# Fitting a nanobody to the helical surface of ATP synthase subunit delta

A helical surface that mixes nonpolar and charged side chains poses two problems at once: a binder has to cover the hydrocarbon closely, and it has to leave polar groups with either water or a hydrogen-bond partner. The site on bacterial ATP synthase subunit delta was of this kind, with helices bearing leucine, valine and aromatic residues among arginine and glutamate, next to a polar loop. None of the binders described here was made or assayed, and all structures and binding effects were computed.

Target sequence: MKITKQARRHAKRLFQACLVNGLPDEQKMRATVSAVAERQPRGYLAILTHFQRLARLELARRKATIESAAPLSAAVREALQAHLVRRHGEGLRFEFLPNPSLIGGLRIQVGSNVYDGSLRARLRELEEKLAR

Starting nanobody: QVQLQESGGGLVQAGGSLRVSCAASGRTSDFKTVAWFRQAPGKEREFLAAMLPLDVTLYGDSVRGRFTISRDYAKNSVDLQLDGLRPEDTAVYYCAALRGDGSIRRPEGYAYWGQGTQVTVSS

Residues are numbered sequentially along each chain, not by an antibody scheme. In the starting model, the binder's CDR2 loop lay against the helices: P53 met target Q52, L54 met target M29, V33 and F51, and V56 met target R30, V33 and S34. In CDR3, G102 formed a backbone hydrogen bond with target Y44, and I104 rested on target A37 and Y44. In CDR1, K32 sat near the like charge of target R56. Each mutant was compared with the baseline, meaning the best design up to that point.

## CDR2 and CDR3 side chains facing the helices

Mutant 1 combined P to V at position 53 with V to I at position 56, and it was a far poorer predicted binder than the start. The original CDR2 residues had touched target Q52, R30, V33 and S34, but the mutant could not be placed reliably on the target. Both substitutions were nonpolar, so altered loop shape or crowding was a possible cause.

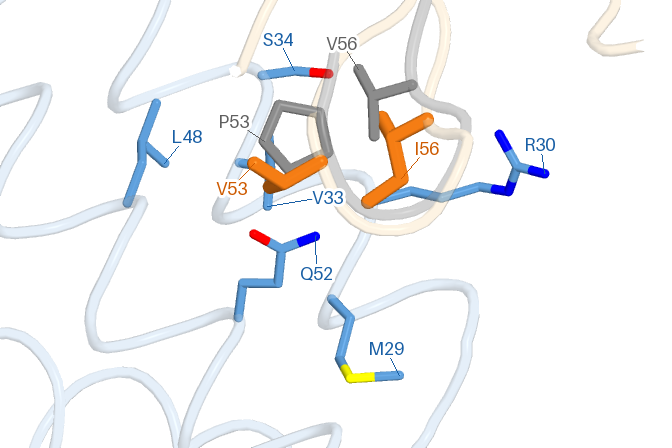
P to V at position 53 and V to I at position 56 near target R30, V33, S34 and Q52, with old side chains gray, new ones orange and target residues blue. In every panel, a dashed line is a polar contact in that particular model; the text follows the consensus of the predictions, so the two can differ.

Mutant 2, with L to F at position 98 and I to R at position 104, scored far below the baseline. Binder L98 had only grazed target L45, while I104 had covered target A37 and Y44. No dependable binding arrangement emerged. A charge on that largely nonpolar patch may have been costly, or the ring at 98 may have lacked room.

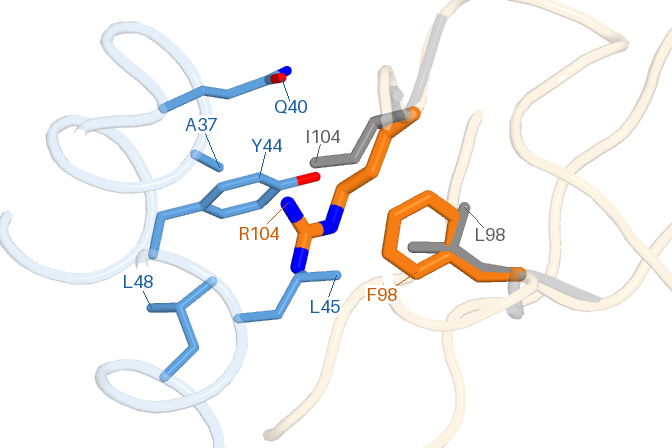
L to F at position 98 and I to R at position 104, overlaid on the earlier pose near target A37, Y44 and L45.

In mutant 3, L to R at position 52 and L to I at position 58 were computed to be highly unfavorable. Binder L52 had lightly touched target V33 and A37, and L58 had made no lasting contact. The mutant's placement was uncertain, although arginine beside nonpolar target residues seemed the likelier liability.

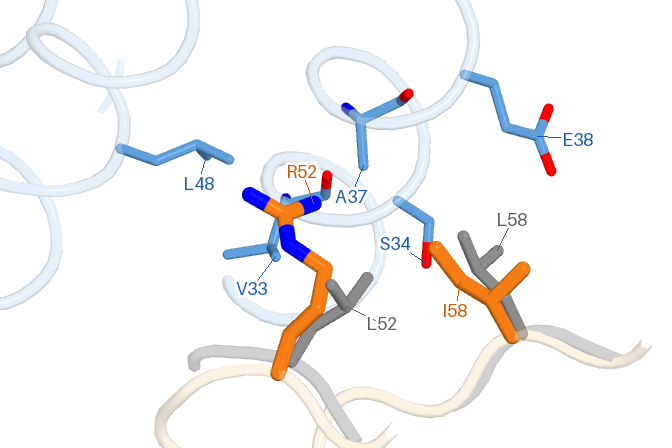
L to R at position 52 and L to I at position 58, overlaid on the earlier pose near target V33, A37 and E38.

## The surface around target L45 and L48

Mutant 4 carried K to I at position 32 and P to I at position 53. It was a better predicted binder and became the baseline. Binder I32 lay against target L45 and L48, and the lysine charge near target R56 was gone. Binder I53 kept the contact with target Q52 and also reached V33 and L48. Elsewhere, binder L58 gained target E38, while L54 lost target F51. Relief of repulsion and wider nonpolar burial were both plausible contributors.

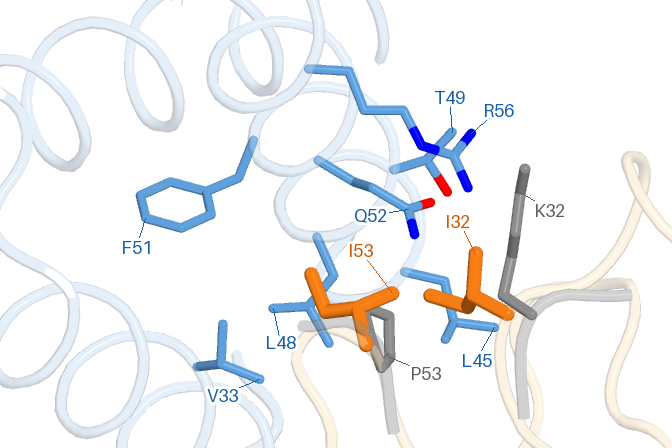
K to I at position 32 and P to I at position 53, with target V33, L45, L48, Q52 and R56.

Mutant 5 added T to A at position 57 and L to P at position 98. Predicted binding was stronger, and both were carried forward. Position 57 had no steady target contact in either form. Binder P98 settled against target L45, which leucine had only brushed, and I104 gained a backbone hydrogen bond to target Q40, although L58 lost target E38. Proline restricts the backbone and may have held CDR3 in a suitable shape, but an indirect effect of A57 remained possible.

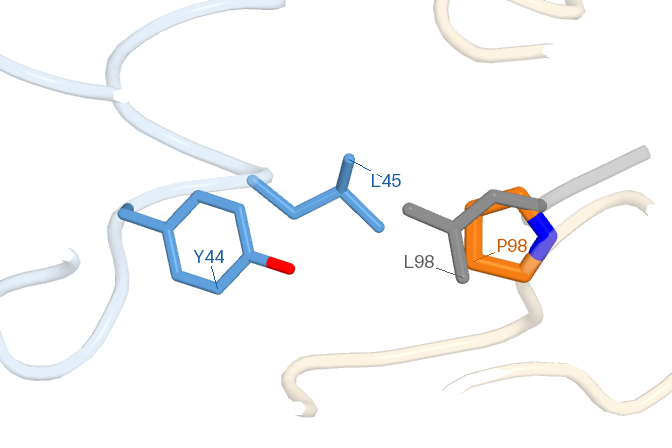
L to P at position 98, beside target Y44 and L45.

With T to W at position 33 and I to Q at position 104, mutant 6 scored about level with the baseline and was not kept. Binder T33 had scarcely reached target L45, whereas W33 spread over target A37, Y44, L45 and L48. Binder Q104 still touched target Q40 but lost the hydrogen bond to it, along with isoleucine's contacts on A37 and Y44. Binder D101 also lost its packing on target G43 and its bond to the L45 backbone. Gains and losses may have cancelled.

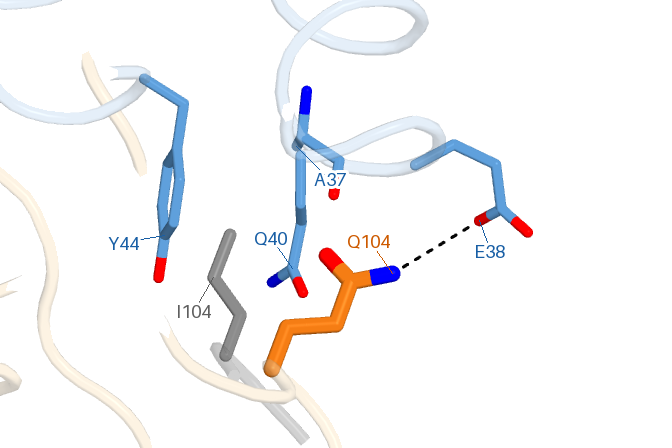
I to Q at position 104, with target A37, E38, Q40 and Y44.

Mutant 7 paired I to F at position 53 with D to S at position 101, and predicted binding was much weaker. Binder F53 gave up target L48 and reached F51 and A55. The binder shifted, and its I32 lost target L45, L48 and T49. Binder D101 had hydrogen-bonded to the target backbone at G43 and L45, but serine merely skimmed L45. The ring may have displaced the binder, the lost bonds may have released it, or both.

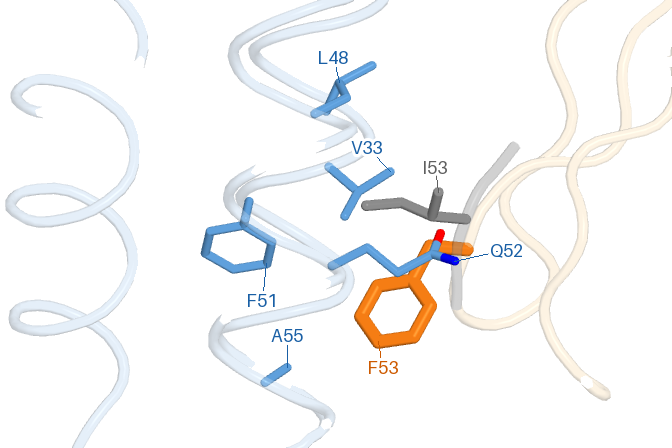
I to F at position 53, among target V33, L48, F51, Q52 and A55.

## CDR2 around target A37

Mutant 8, bearing L to F at position 52 and G to P at position 100, scored above the baseline and replaced it. Binder L52 had rested on target V33, whereas F52 spanned target A37 and L48. Like the glycine before it, P100 only grazed target L45. Binder L58 gained target A37 and E38, D101 exchanged packing on target G43 and Y44 for R42, and I32 lost target L45. The ring may have filled the space between the helices better, and proline may have stiffened CDR3.

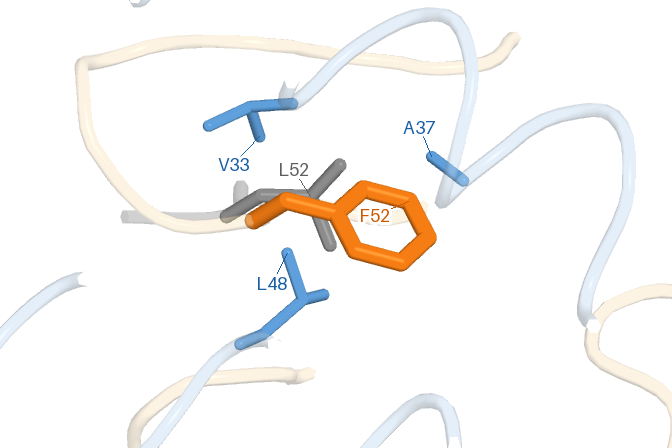
L to F at position 52, with target V33, A37 and L48.

In mutant 9, F to Y at position 52 and I to F at position 53 gave a far poorer predicted binder. Binder Y52 retained target A37 and L48, but F53 lost target V33 and L48 and lay against F51 and Q52. Across the interface, binder D101 lost target R42 and G43, and I104 lost target Y44. Together with mutant 7, this suggested that a ring fitted badly at 53, though it did not clear the tyrosine hydroxyl of blame.

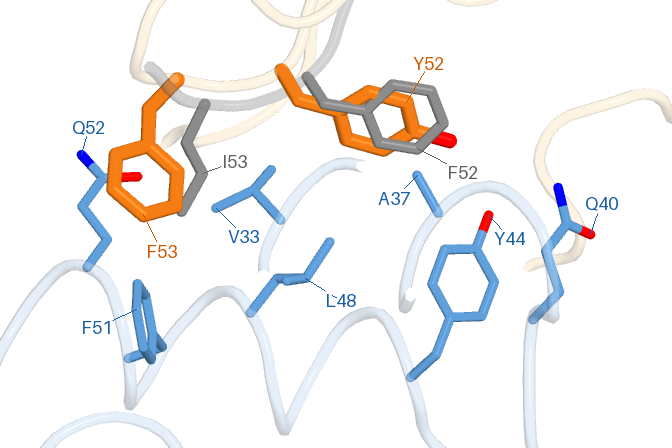
F to Y at position 52 and I to F at position 53, with target V33, A37, L48, F51 and Q52.

Mutant 10 introduced L to M at position 58 and S to L at position 103. Predicted binding was essentially unchanged, and the baseline stayed. Binder M58 covered target A37 and E38 as leucine had, and residue 103 remained at the fringe of target Q40. Binder F52 lost target L48 without an evident net cost. Both substituted positions appeared to allow some latitude.

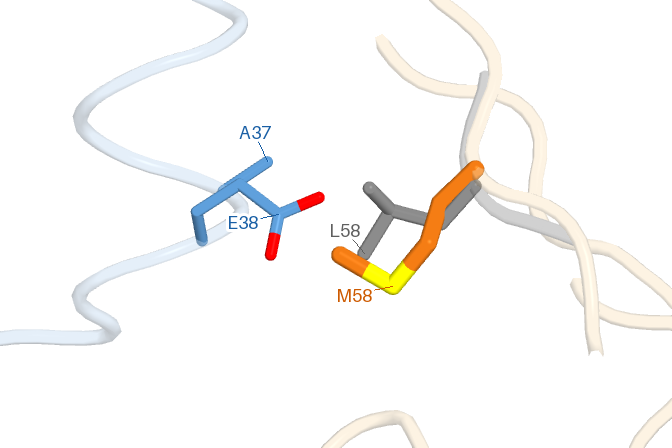
L to M at position 58, beside target A37 and E38.

## From target M29 to the loop at G43

Mutant 11, with L to T at position 54 and D to E at position 101, was computed to be unfavorable. The binder adopted a different pose. Its T54 kept target M29 and reached L59, but lost V33 and the backbone hydrogen bond to R30. Binder E101 left target R42 and G43 and made a backbone hydrogen bond to target Q27. Keeping the charge at 101 was thus not enough to preserve the arrangement when 54 also became smaller and more polar.

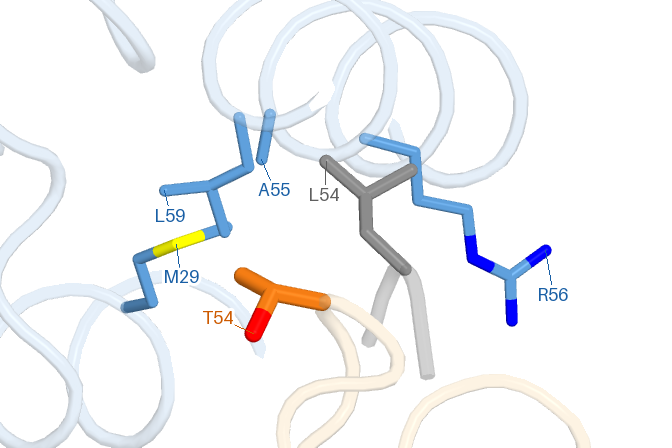
L to T at position 54, with the old binder overlaid on the new pose near target M29, A55, R56 and L59.

Predicted binding was weaker for mutant 12, which had F to Q at position 52 and L to I at position 54. The new glutamine touched target A37 but not L48. Binder I54 preserved leucine's contacts and added packing on target R30, while I32 gained target L45 and I104 gained target A37. Replacing the nonpolar ring with an amide probably outweighed these additions.

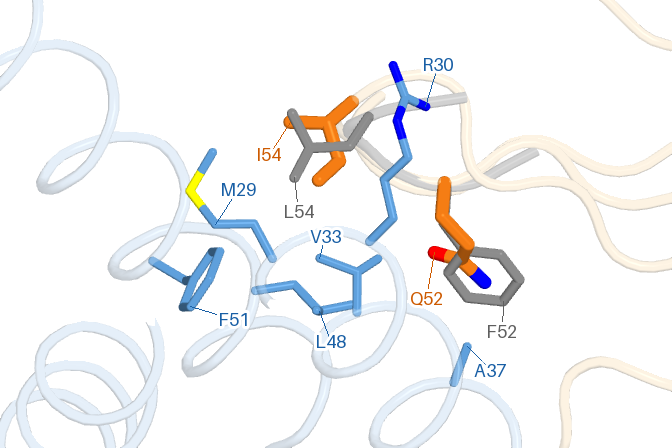
F to Q at position 52 and L to I at position 54, with target M29, R30, V33, A37 and L48.

Mutant 13 combined F to T at position 52 with G to S at position 102 and scored below the baseline. The short threonine made only glancing contact with target V33 and A37, while binder S102 kept the backbone hydrogen bond to target Y44. Binder I32 and I104 again gained target L45 and A37, respectively, and D101 lost target R42. As in mutant 12, loss of the ring spanning the helices was the simplest explanation.

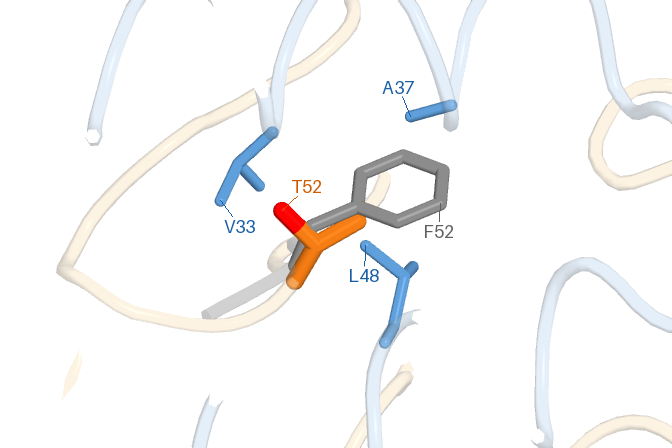
F to T at position 52, near target V33, A37 and L48.

In mutant 14, I to V at position 53 and V to L at position 56 made predicted binding far weaker. The baseline residues had converged on target V33, with I53 also on target L48 and Q52 and V56 on target R30 and S34. The mutant had no reliable pose, so contacts could not explain why such conservative substitutions cost so much.

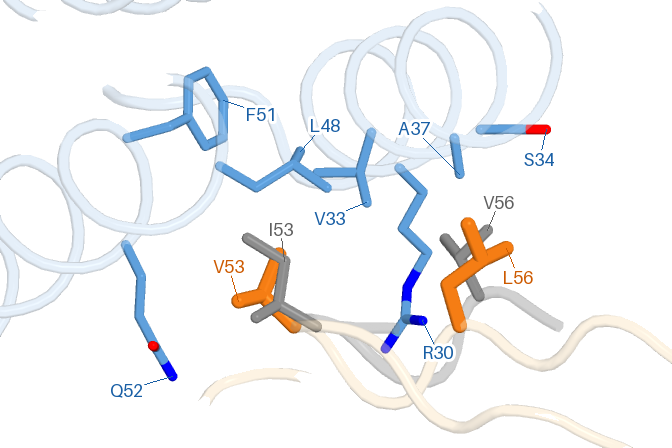
I to V at position 53 and V to L at position 56, with target R30, V33, S34, L48 and Q52.

Mutant 15 carried P to Y at position 98 and D to H at position 101, a pair computed to be strongly unfavorable. Binder P98 had rested on target L45, and D101 had engaged target R42 and the G43 backbone. No convincing complex was found. The bulkier rings may have disrupted CDR3, which had also lost a proline and a carboxylate.

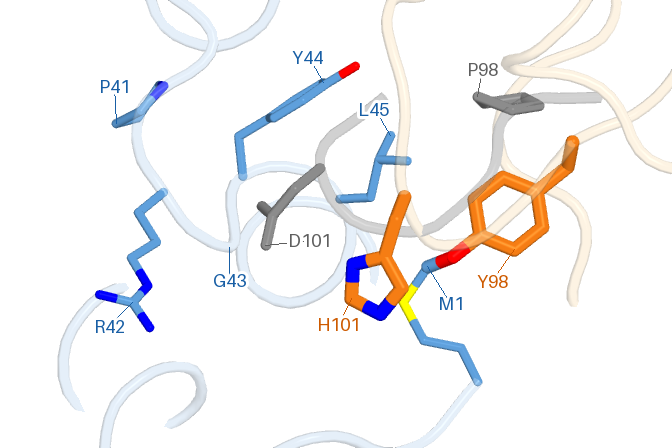
P to Y at position 98 and D to H at position 101, near target R42, G43, Y44 and L45.

Mutant 16, with I to V at position 53 and L to G at position 54, was a much poorer predicted binder. Binder V53 kept target V33 and Q52 but fell short of L48. Binder G54 lost target M29 and V33 and the hydrogen bond to R30. Losses extended to binder V56, D101 and I104, which parted from target R30, R42 and Y44, respectively. Trimming neighboring side chains probably loosened the whole fit.

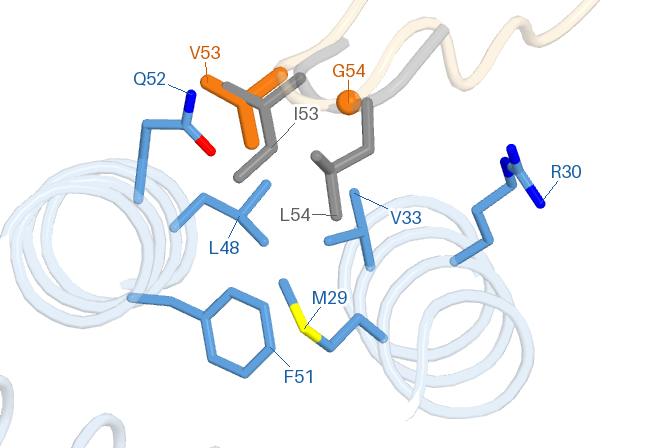
I to V at position 53 and L to G at position 54, with target M29, R30, V33, L48 and Q52.

## The interface as a whole

The best design was mutant 8. It carried I32, F52, I53, A57, P98 and P100 in place of the starting residues and was a far better predicted binder than the start, although its modelled interface was only moderately certain.

Final nanobody: QVQLQESGGGLVQAGGSLRVSCAASGRTSDFITVAWFRQAPGKEREFLAAMFILDVALYGDSVRGRFTISRDYAKNSVDLQLDGLRPEDTAVYYCAAPRPDGSIRRPEGYAYWGQGTQVTVSS

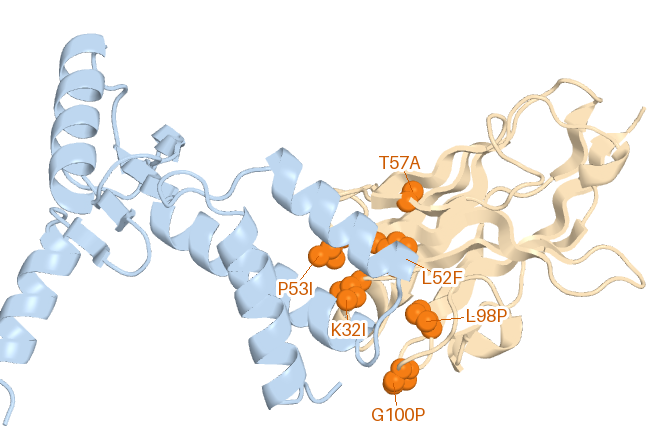
The final complex, with the target pale blue, the binder pale orange and side chains that differ from the start as orange spheres.

Because substitutions always came in pairs, preferences at single positions remained inferences. The predictions favored a nonpolar binder surface over target M29, V33, A37 and L48, built from phenylalanine at 52, isoleucine at 53, a leucine-sized side chain at 54 and valine at 56. Beside it, they favored a nonpolar residue at 32 over a positive charge near target R56. Along the target's loop and the adjoining helix, the preferred CDR3 had proline at 98, aspartate at 101 to bond with the target backbone, and backbone hydrogen bonds from G102 and I104. Binder positions 58 and 103 appeared more permissive, and glutamine at 104 was tolerated alongside tryptophan at 33.

The predictions disfavored designs with polar or charged residues at 52, valine or phenylalanine at 53, small residues at 54, larger ones at 56, aromatic rings at 98, replacements for aspartate at 101, or arginine at 104. Overall, they favored closely sized nonpolar side chains on the target's helices and well-placed hydrogen bonds along its loop.